# Nanobody swaps against a Brevundimonas ArsR/SmtB family transcription factor

Target, a metalloregulator of the ArsR/SmtB family: MQPLSHPPDDALSLERIFHALGDPARLTIFRRIARGDGLACGEVCAVMPRSTLSVHTRILRDAGLIRSERRGKSVISRVRAEALEARFPGLLNLALTAPAVTFD

Starting nanobody binder, numbered sequentially along its chain: QVQLVETGGGLVQTGGSLRLSCKASGRTYSVFSMGWFRQAPGKERDFVAKIWFGDGSTTYADSVKGRFTISRDNASNMVYLLMNNLKPEDTAVYYCAASSKLSEYRVGEDYFDYWGQGTQVTVSS

Predicted structure:
């Protein structure tokens, strides 16, 4: 099983994080990953094709917002909460709980 | 560091109502859920209710469903437990608890990082 690549904790950058969260679909996906506690994103993010979901989760992963690992046929993602809070205190609270534009 | 202070406990007759309040202070931006536990004399501390701060999702112990309502005031870092149709078996010390962990599904004591000192609720027959 080939591991997924992640930036180190000291390489997290605010501009990459804002770019990653500056898409309504990606913000929604990020919030669902946070509440899902390691469930496969397909189980919690089933509003789009798997290939499109894979692109969005890769962007979140490359920004350092989530850590992903393969488990069998699934990819399990978790928010990198400790690293993000240490580097950017309060960013997670804003990202997860602040009002957002809805697309319903 | 998060501090939790409960208020609103007291003596009430069977069938009555109380509202408990919990104020969080300190590094509250690191808190993603809050909840209530209770401990009756001689018993272990049991889960009562939890609210997830992301979307307001709530979880209740089976023994209180339909009678208790947990809510949050987004502006004030206050969490409330409205307790209706109280029974003698609801008599306990009620503890406010808070978590900085992101899991929405967990309700065990080990999920919660911060605890209040507790407030007594006594339901007389």
């Amino acid at each position: 099983m080939q591991p997924l690549s992640h930036p180190p904790d000291d390489a997290l950058s605010l501009e990459r994080i804002f770019h990653a969260l500056g898409d309504p679909a990606r913000l929604t996906i990020f919030r669902r990953i946070a509440r899902g506690d390691g469930l496969a994103c397909g189980e919690v993010c089933a509003v789009m094709p798997r290939s499109t979901l894979s692109v969005h989760t890769r962007i979140l992963r490359d920004a350092g917002l989530i850590r992903s690992e393969r488990r069998g046929k699934s990819v399990i993602s978790r928010v990198r909460a400790e690293a993000l809070e240490a580097r950017f205190p309060g960013l997670l609270n804003l990202a997860l709980t602040a009002p957002a534009v809805t697309f319903d | 560091q998060v501090q939790l202070v409960e208020t609103g406990g007291g003596l009430v007759q069977t069938g009555g109502s109380l509202r408990l309040s919990c104020k969080a202070s300190g590094r509250t931006y690191s808190v993603f859920s809050m909840g209530w536990f209770r401990q009756a004399p001689g018993k272990e501390r049991d889960f009562v209710a939890k609210i997830w701060f992301g979307d307001g999702s709530t979880t209740y112990a089976d023994s209180v469903k339909g009678r208790f309502t947990i809510s949050r005031d987004n502006a004030s870092n206050m969490v409330y437990l409205l307790m209706n149709n109280l029974k003698p078996e609801d008599t306990a010390v009620y503890y406010c608890a808070a978590s900085s962990k992101l899991s929405e599904y967990r309700v065990g004591e080990d999920y919660f990082d911060y605890w209040g000192q507790g407030t007594q609720v006594t339901v007389s027959s």

All structures and binding outcomes here are computer predictions rather than measurements.

## Ser103→Ile

This swap put a branched hydrocarbon in place of a small hydroxyl side chain in the binder's CDR3. The starting design could not be placed reliably on the target, so its residues had no known partners. The Ser103→Ile mutant was predicted to lose affinity. Its placement was also uncertain, leaving the loss unexplained.

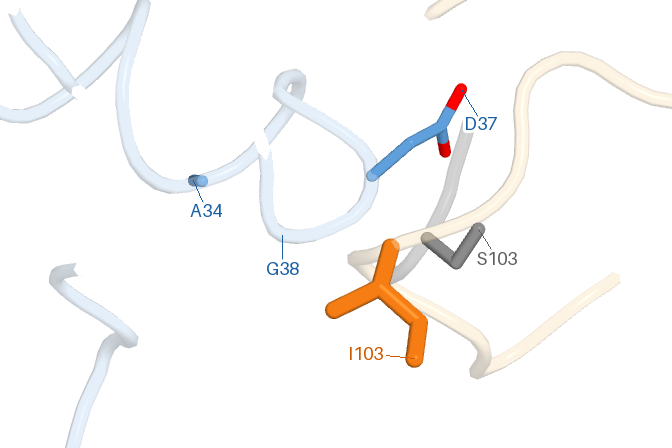
Ser103→Ile with target Ala34, Asp37 and Gly38, showing the old side chain in gray, the new one in orange and target residues in blue. Each close-up shows one of several predicted models, with close polar atoms joined by dashes; the text counts only contacts that most of the models share.

## Thr28→Leu/Asp55→Ser

The binder's Thr28 in CDR1 became greasier, and Asp55 in CDR2 gave up its charge. With both swaps in, the binder ended up weaker in the prediction. No dependable pose emerged, and the two effects could not be separated.

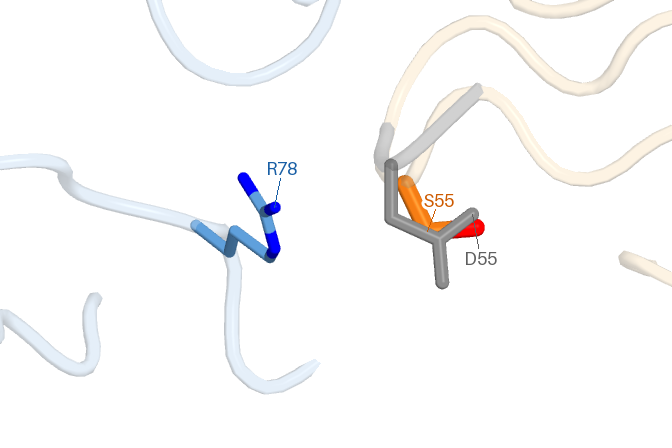
Asp55→Ser with target Arg78, the old binder laid onto the new pose.

## Arg27→Asp

This swap reversed a charge in CDR1. Predicted binding by the mutant trailed that of the running best, still the starting design. The loop may have preferred a positive charge, but there were no trustworthy contacts to show it.

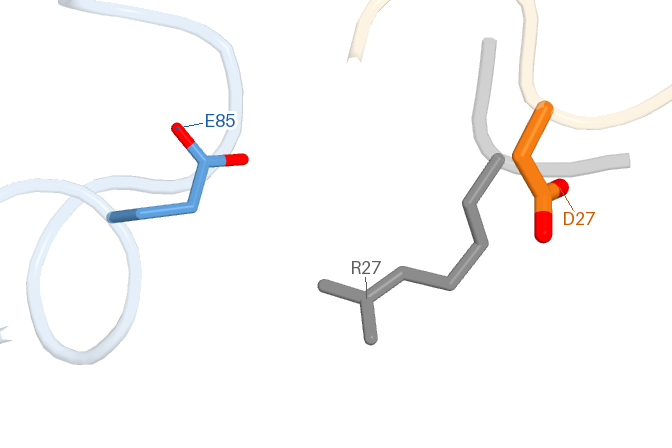
Arg27→Asp with target Glu85.

## Tyr29→Lys

An aromatic ring in CDR1 gave way to a flexible, positively charged chain. Against the running best, the mutant lost on computed affinity. Its pose remained unsettled, so any value in the ring was conjecture.

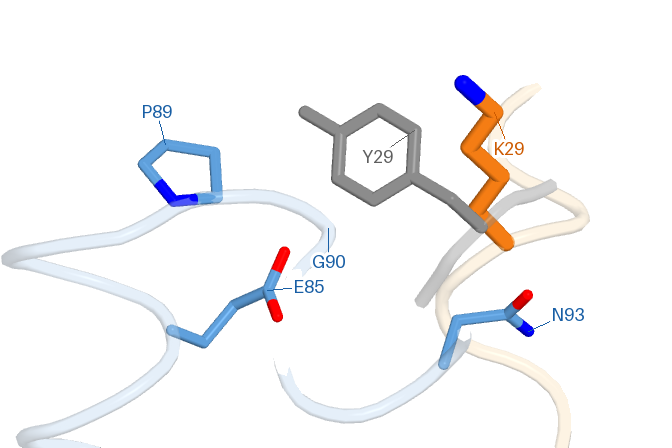
Tyr29→Lys with target Glu85, Pro89, Gly90 and Asn93.

## Leu102→Val

The binder's Leu102, in CDR3, was shortened while staying hydrophobic. The predicted outcome, compared with the running best, was a loss. Valine has less reach than leucine, though no reliable pose tied this to a contact.

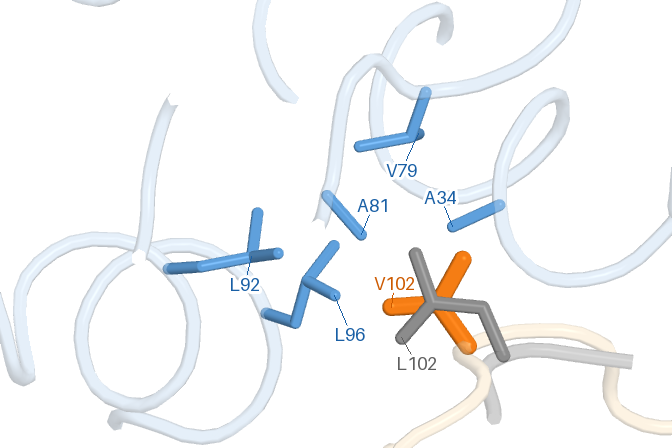
Leu102→Val with target Ala34, Val79, Ala81, Leu92 and Leu96.

## Leu102→Pro

Proline at the same position restricted the backbone and removed its amide hydrogen. This mutant was expected to lose affinity. It found no settled placement, and either lost reach or an altered loop could have been responsible.

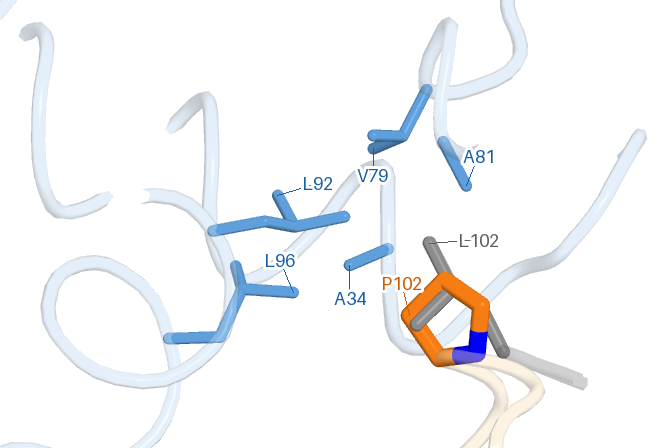
Leu102→Pro with target Ala34, Val79, Ala81, Leu92 and Leu96.

## Leu102→Phe

Here the leucine became a larger, flat aromatic residue. With phenylalanine swapped in, the binder came out weaker in the model, again without a clear pose. Since smaller and larger replacements both fell short, leucine's particular shape probably mattered more than hydrophobicity alone.

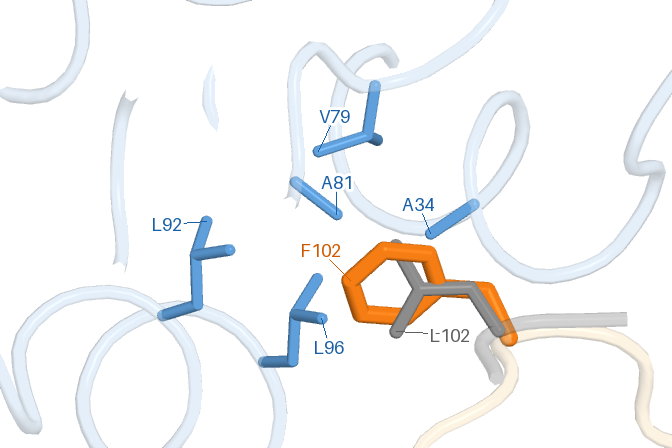
Leu102→Phe with target Ala34, Val79, Ala81, Leu92 and Leu96.

## Phe53→Thr

This swap traded an aromatic ring in CDR2 for a small polar group. Modelled binding fell behind that of the running best. The placement was too uncertain to reveal why.

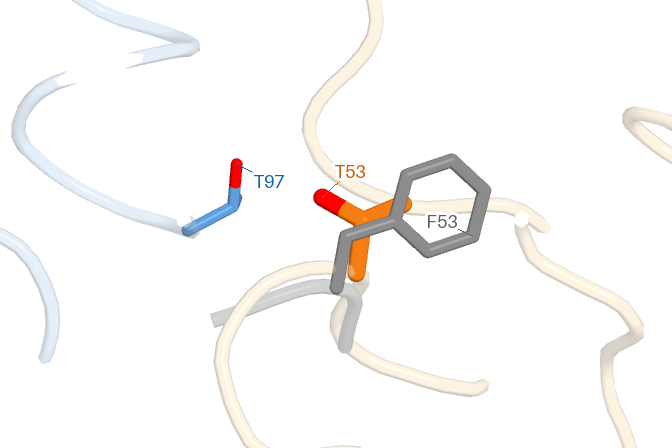
Phe53→Thr with target Thr97.

## Asp55→Tyr/Ser103→Arg/Tyr105→Gly

The binder's CDR2 exchanged an acid for a ring, while CDR3 acquired a positive charge and shed a ring. Against the running best, this mutant lost on predicted affinity. It had no credible pose, and no single swap could be blamed.

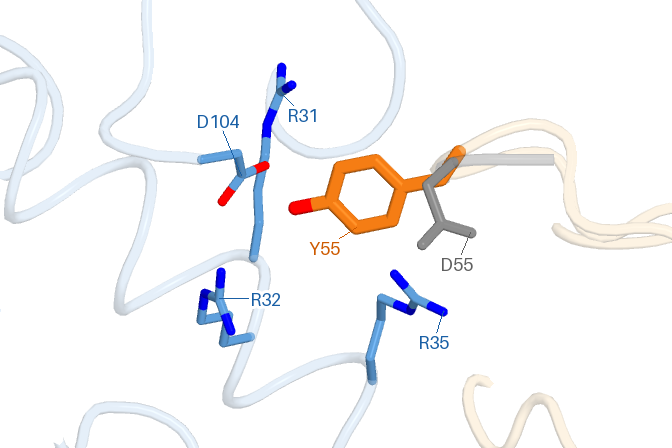
Asp55→Tyr with target Arg31, Arg32, Arg35 and Asp104.

## Arg106→Tyr

A positive residue in CDR3 became a neutral aromatic one. The computed result was a loss relative to the running best. With the pose unresolved, contacts offered no explanation.

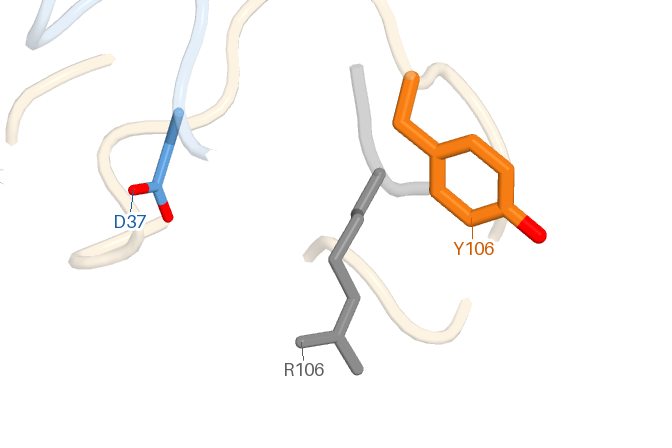
Arg106→Tyr with target Asp37.

## Gly54→Pro

In CDR2, the most flexible residue, which had no assignable partner, was replaced by the most constrained. The mutant was predicted to gain affinity and became the running best.

The binder now took up a well-defined position, with Pro54 resting against target Leu96. Proline's nonpolar ring suits a leucine neighbour, and it may also have held CDR2 in a shape that fitted the target.

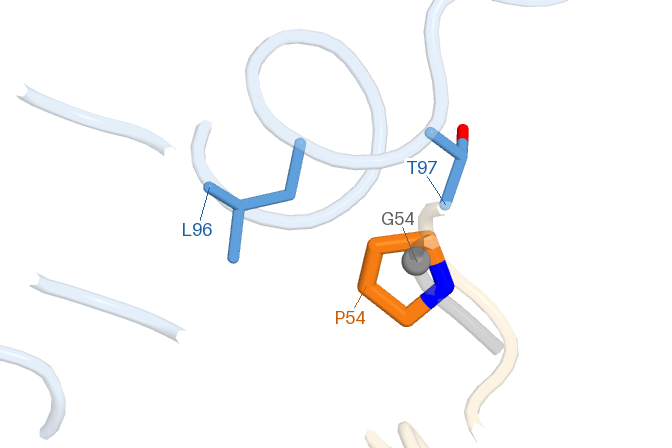
Gly54→Pro with target Leu96 and Thr97.

## Tyr29→Trp/Ser103→Asn/Tyr105→Phe

In the running best, Tyr29 lay against target Glu85, Pro89 and Gly90. The binder's Ser103 grazed target Ala34 and Arg35, and its Tyr105 hydrogen-bonded to that arginine. With these swaps in, the binder ended up far stronger in the prediction, and all were carried forward.

Trp29 hydrogen-bonded to target Glu85 and, through a backbone interaction, to target Asn93. Asn103 only brushed target Ala34, Arg35 and Gly36, while Phe105 leaned on target Arg35 and Asp37. Tryptophan offers a broad ring with a hydrogen-bond donor suited to a carboxylate. That made it a plausible contributor, although no mutant isolated it.

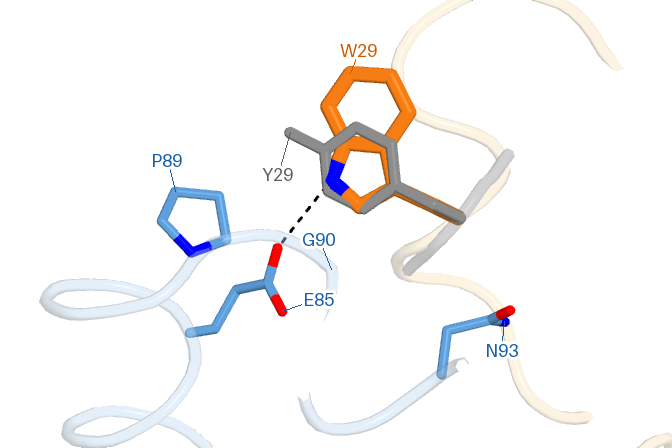
Tyr29→Trp with target Glu85, Pro89, Gly90 and Asn93.

## Ser30→Thr

This swap added a methyl group to a CDR1 serine that made no lasting contact with the target. Predicted binding surpassed that of the running best, and the threonine was kept.

Thr30 nestled against target Glu85. In CDR3, Leu102 picked up contact with target Asp37, and Asn103 formed a backbone-to-backbone hydrogen bond with target Ala34 and a hydrogen bond to the backbone of target Asp37. The methyl probably improved local packing, and the distant changes suggested that the whole binder had settled differently.

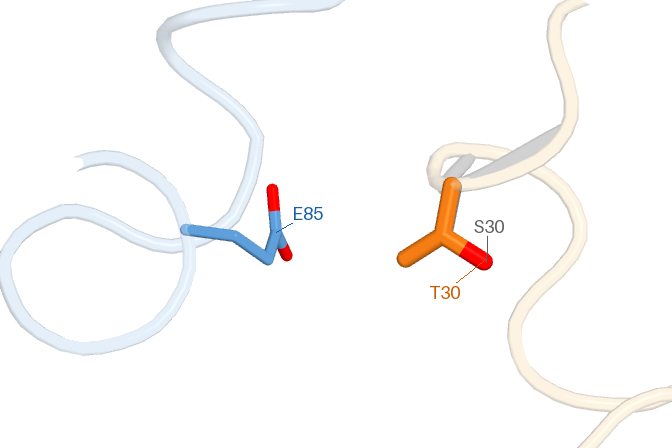
Ser30→Thr with target Glu85.

## Phe32→Tyr

The binder's Phe32, in CDR1, sat against Leu92, Asn93 and Leu96 on a target helix, and the swap gave its ring a hydroxyl. Against the running best, the mutant roughly tied on predicted affinity and was not kept.

Tyr32 preserved the packing and added a hydrogen bond to the backbone of target Asn93. Meanwhile, the binder's Asn103 lost its hydrogen bonds to target Ala34 and Asp37 and its contact with target Gly36. Those losses, or the cost of stripping water from the hydroxyl, may have cancelled the new bond.

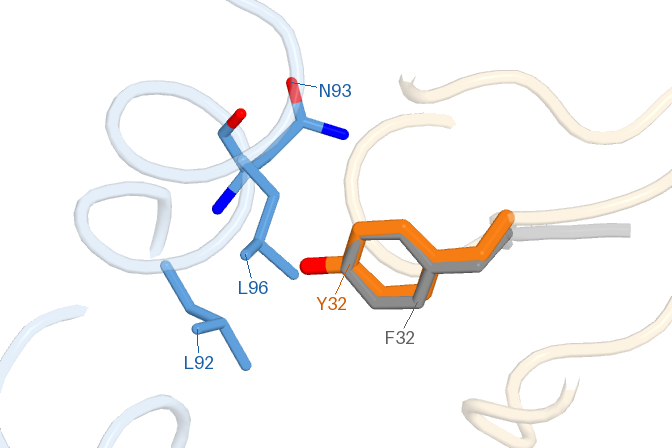
Phe32→Tyr with target Leu92, Asn93 and Leu96.

## Arg27→Gln/Glu104→Leu/Phe105→Asn

The binder's Arg27 formed a salt bridge with target Glu85. Its Glu104, in CDR3, held target Arg35 through a salt bridge, packing and a backbone-to-backbone hydrogen bond, while its Phe105 lay against target Arg35 and Gly36. The predicted outcome was a wash, so the running best stood.

Gln27 had no persistent partner. Leu104 kept the packing and backbone bond to target Arg35, and Asn105 hydrogen-bonded to target Asp37. The binder's Leu102 lost contact with target Asp37, and its Asn103 lost the backbone bond to target Ala34 and contact with target Gly36. Giving up the salt bridges at no net cost suggested that they contributed little, as is common for exposed ion pairs, though opposing effects could have been hidden.

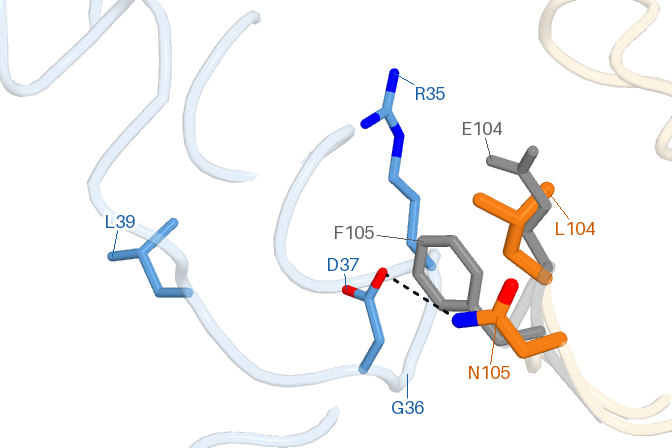
Glu104→Leu/Phe105→Asn with target Arg35, Gly36, Asp37 and Leu39.

## Leu102→Pro/Phe105→Leu

In the running best, Leu102 fitted against target Ala34, Asp37 and Val79, and Phe105 against target Arg35 and Gly36. This mutant was predicted to lose a great deal of affinity and was discarded.

The binder could no longer be placed with confidence. Proline was the likelier cause, since it had also hurt the starting design alone and it removed a side chain suited to nonpolar alanine and valine. A contribution from Phe105→Leu could not be excluded.

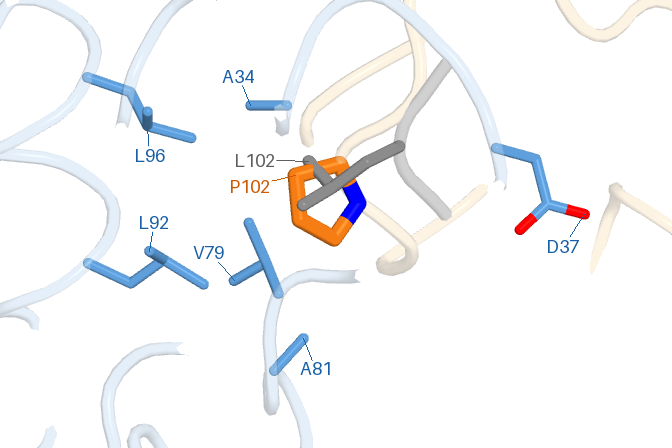
Leu102→Pro with target Ala34, Asp37, Val79, Ala81, Leu92 and Leu96.

## Glu104→Met/Phe105→Arg

The binder's Glu104 again started with its salt bridge, packing and backbone bond to target Arg35, and its Phe105 touched target Arg35 and Gly36. With both swapped, the binder ended up stronger in the model and became the running best.

Met104 retained the packing and backbone bond, whereas Arg105 made no steady contact. Also lost were the binder's Pro54 contact with target Thr97, its Leu102 contact with target Asp37 and its Asn103 backbone bond to target Ala34. The contacts therefore did not explain the gain. Methionine may have lain comfortably along the arginine's hydrocarbon stem, but neither swap was tested alone.

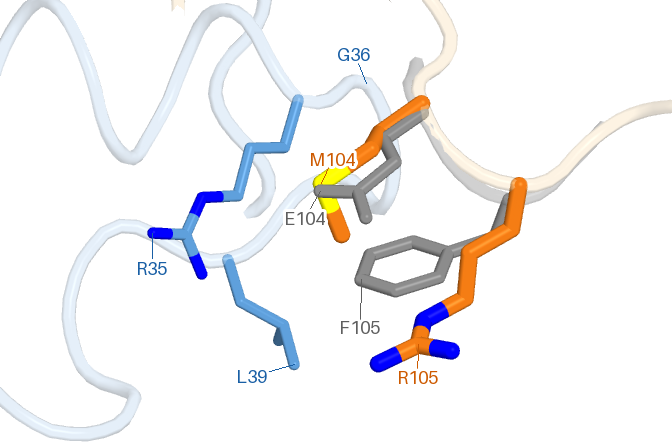
Glu104→Met/Phe105→Arg with target Arg35, Gly36 and Leu39.

## Tyr29→Trp/Ser30→Thr/Gly54→Pro/Ser103→Asn/Glu104→Met/Tyr105→Arg

Together, these changes from the start made the best design overall. It had a confidently modelled interface and far stronger predicted binding than the starting nanobody.

Final binder: QVQLVETGGGLVQTGGSLRLSCKASGRTWTVFSMGWFRQAPGKERDFVAKIWFPDGSTTYADSVKGRFTISRDNASNMVYLLMNNLKPEDTAVYYCAASSKLNMRRVGEDYFDYWGQGTQVTVSS

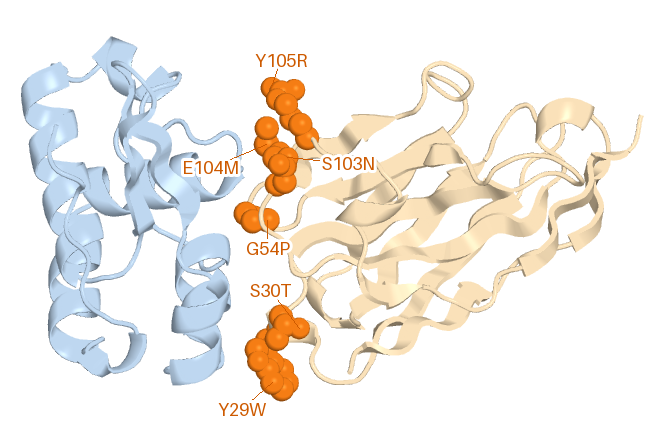
The whole final complex, with the target in pale blue, the binder in pale orange and side chains that differ from the start as orange spheres.

## What the predictions favored at this target

The predictions favored nonpolar cover for the target's Ala34, Val79, Leu92 and Leu96. In the final binder, Leu102 reached Ala34, Val79 and Leu96, the Phe32 ring covered Leu92, Asn93 and Leu96, and the rigid Pro54 also met Leu96.

Beside target Glu85, the favored design had a large aromatic hydrogen-bond donor, Trp29, which also touched target Asn93, along with the small branched Thr30. Target Arg35 was met by the binder's Trp52 ring, a salt bridge from Asp55, and the backbone and long side chain of Met104. Position 104 did not need an acid, and position 105 did not need a ring.

The predictions argued against replacing the binder's Leu102 with valine, phenylalanine or proline, and against lysine at 29 or aspartate at 27. Keeping Asp55 also looked prudent, although it was only replaced alongside other swaps. An extra hydrogen bond, such as the one from Tyr32, did not by itself guarantee better predicted binding.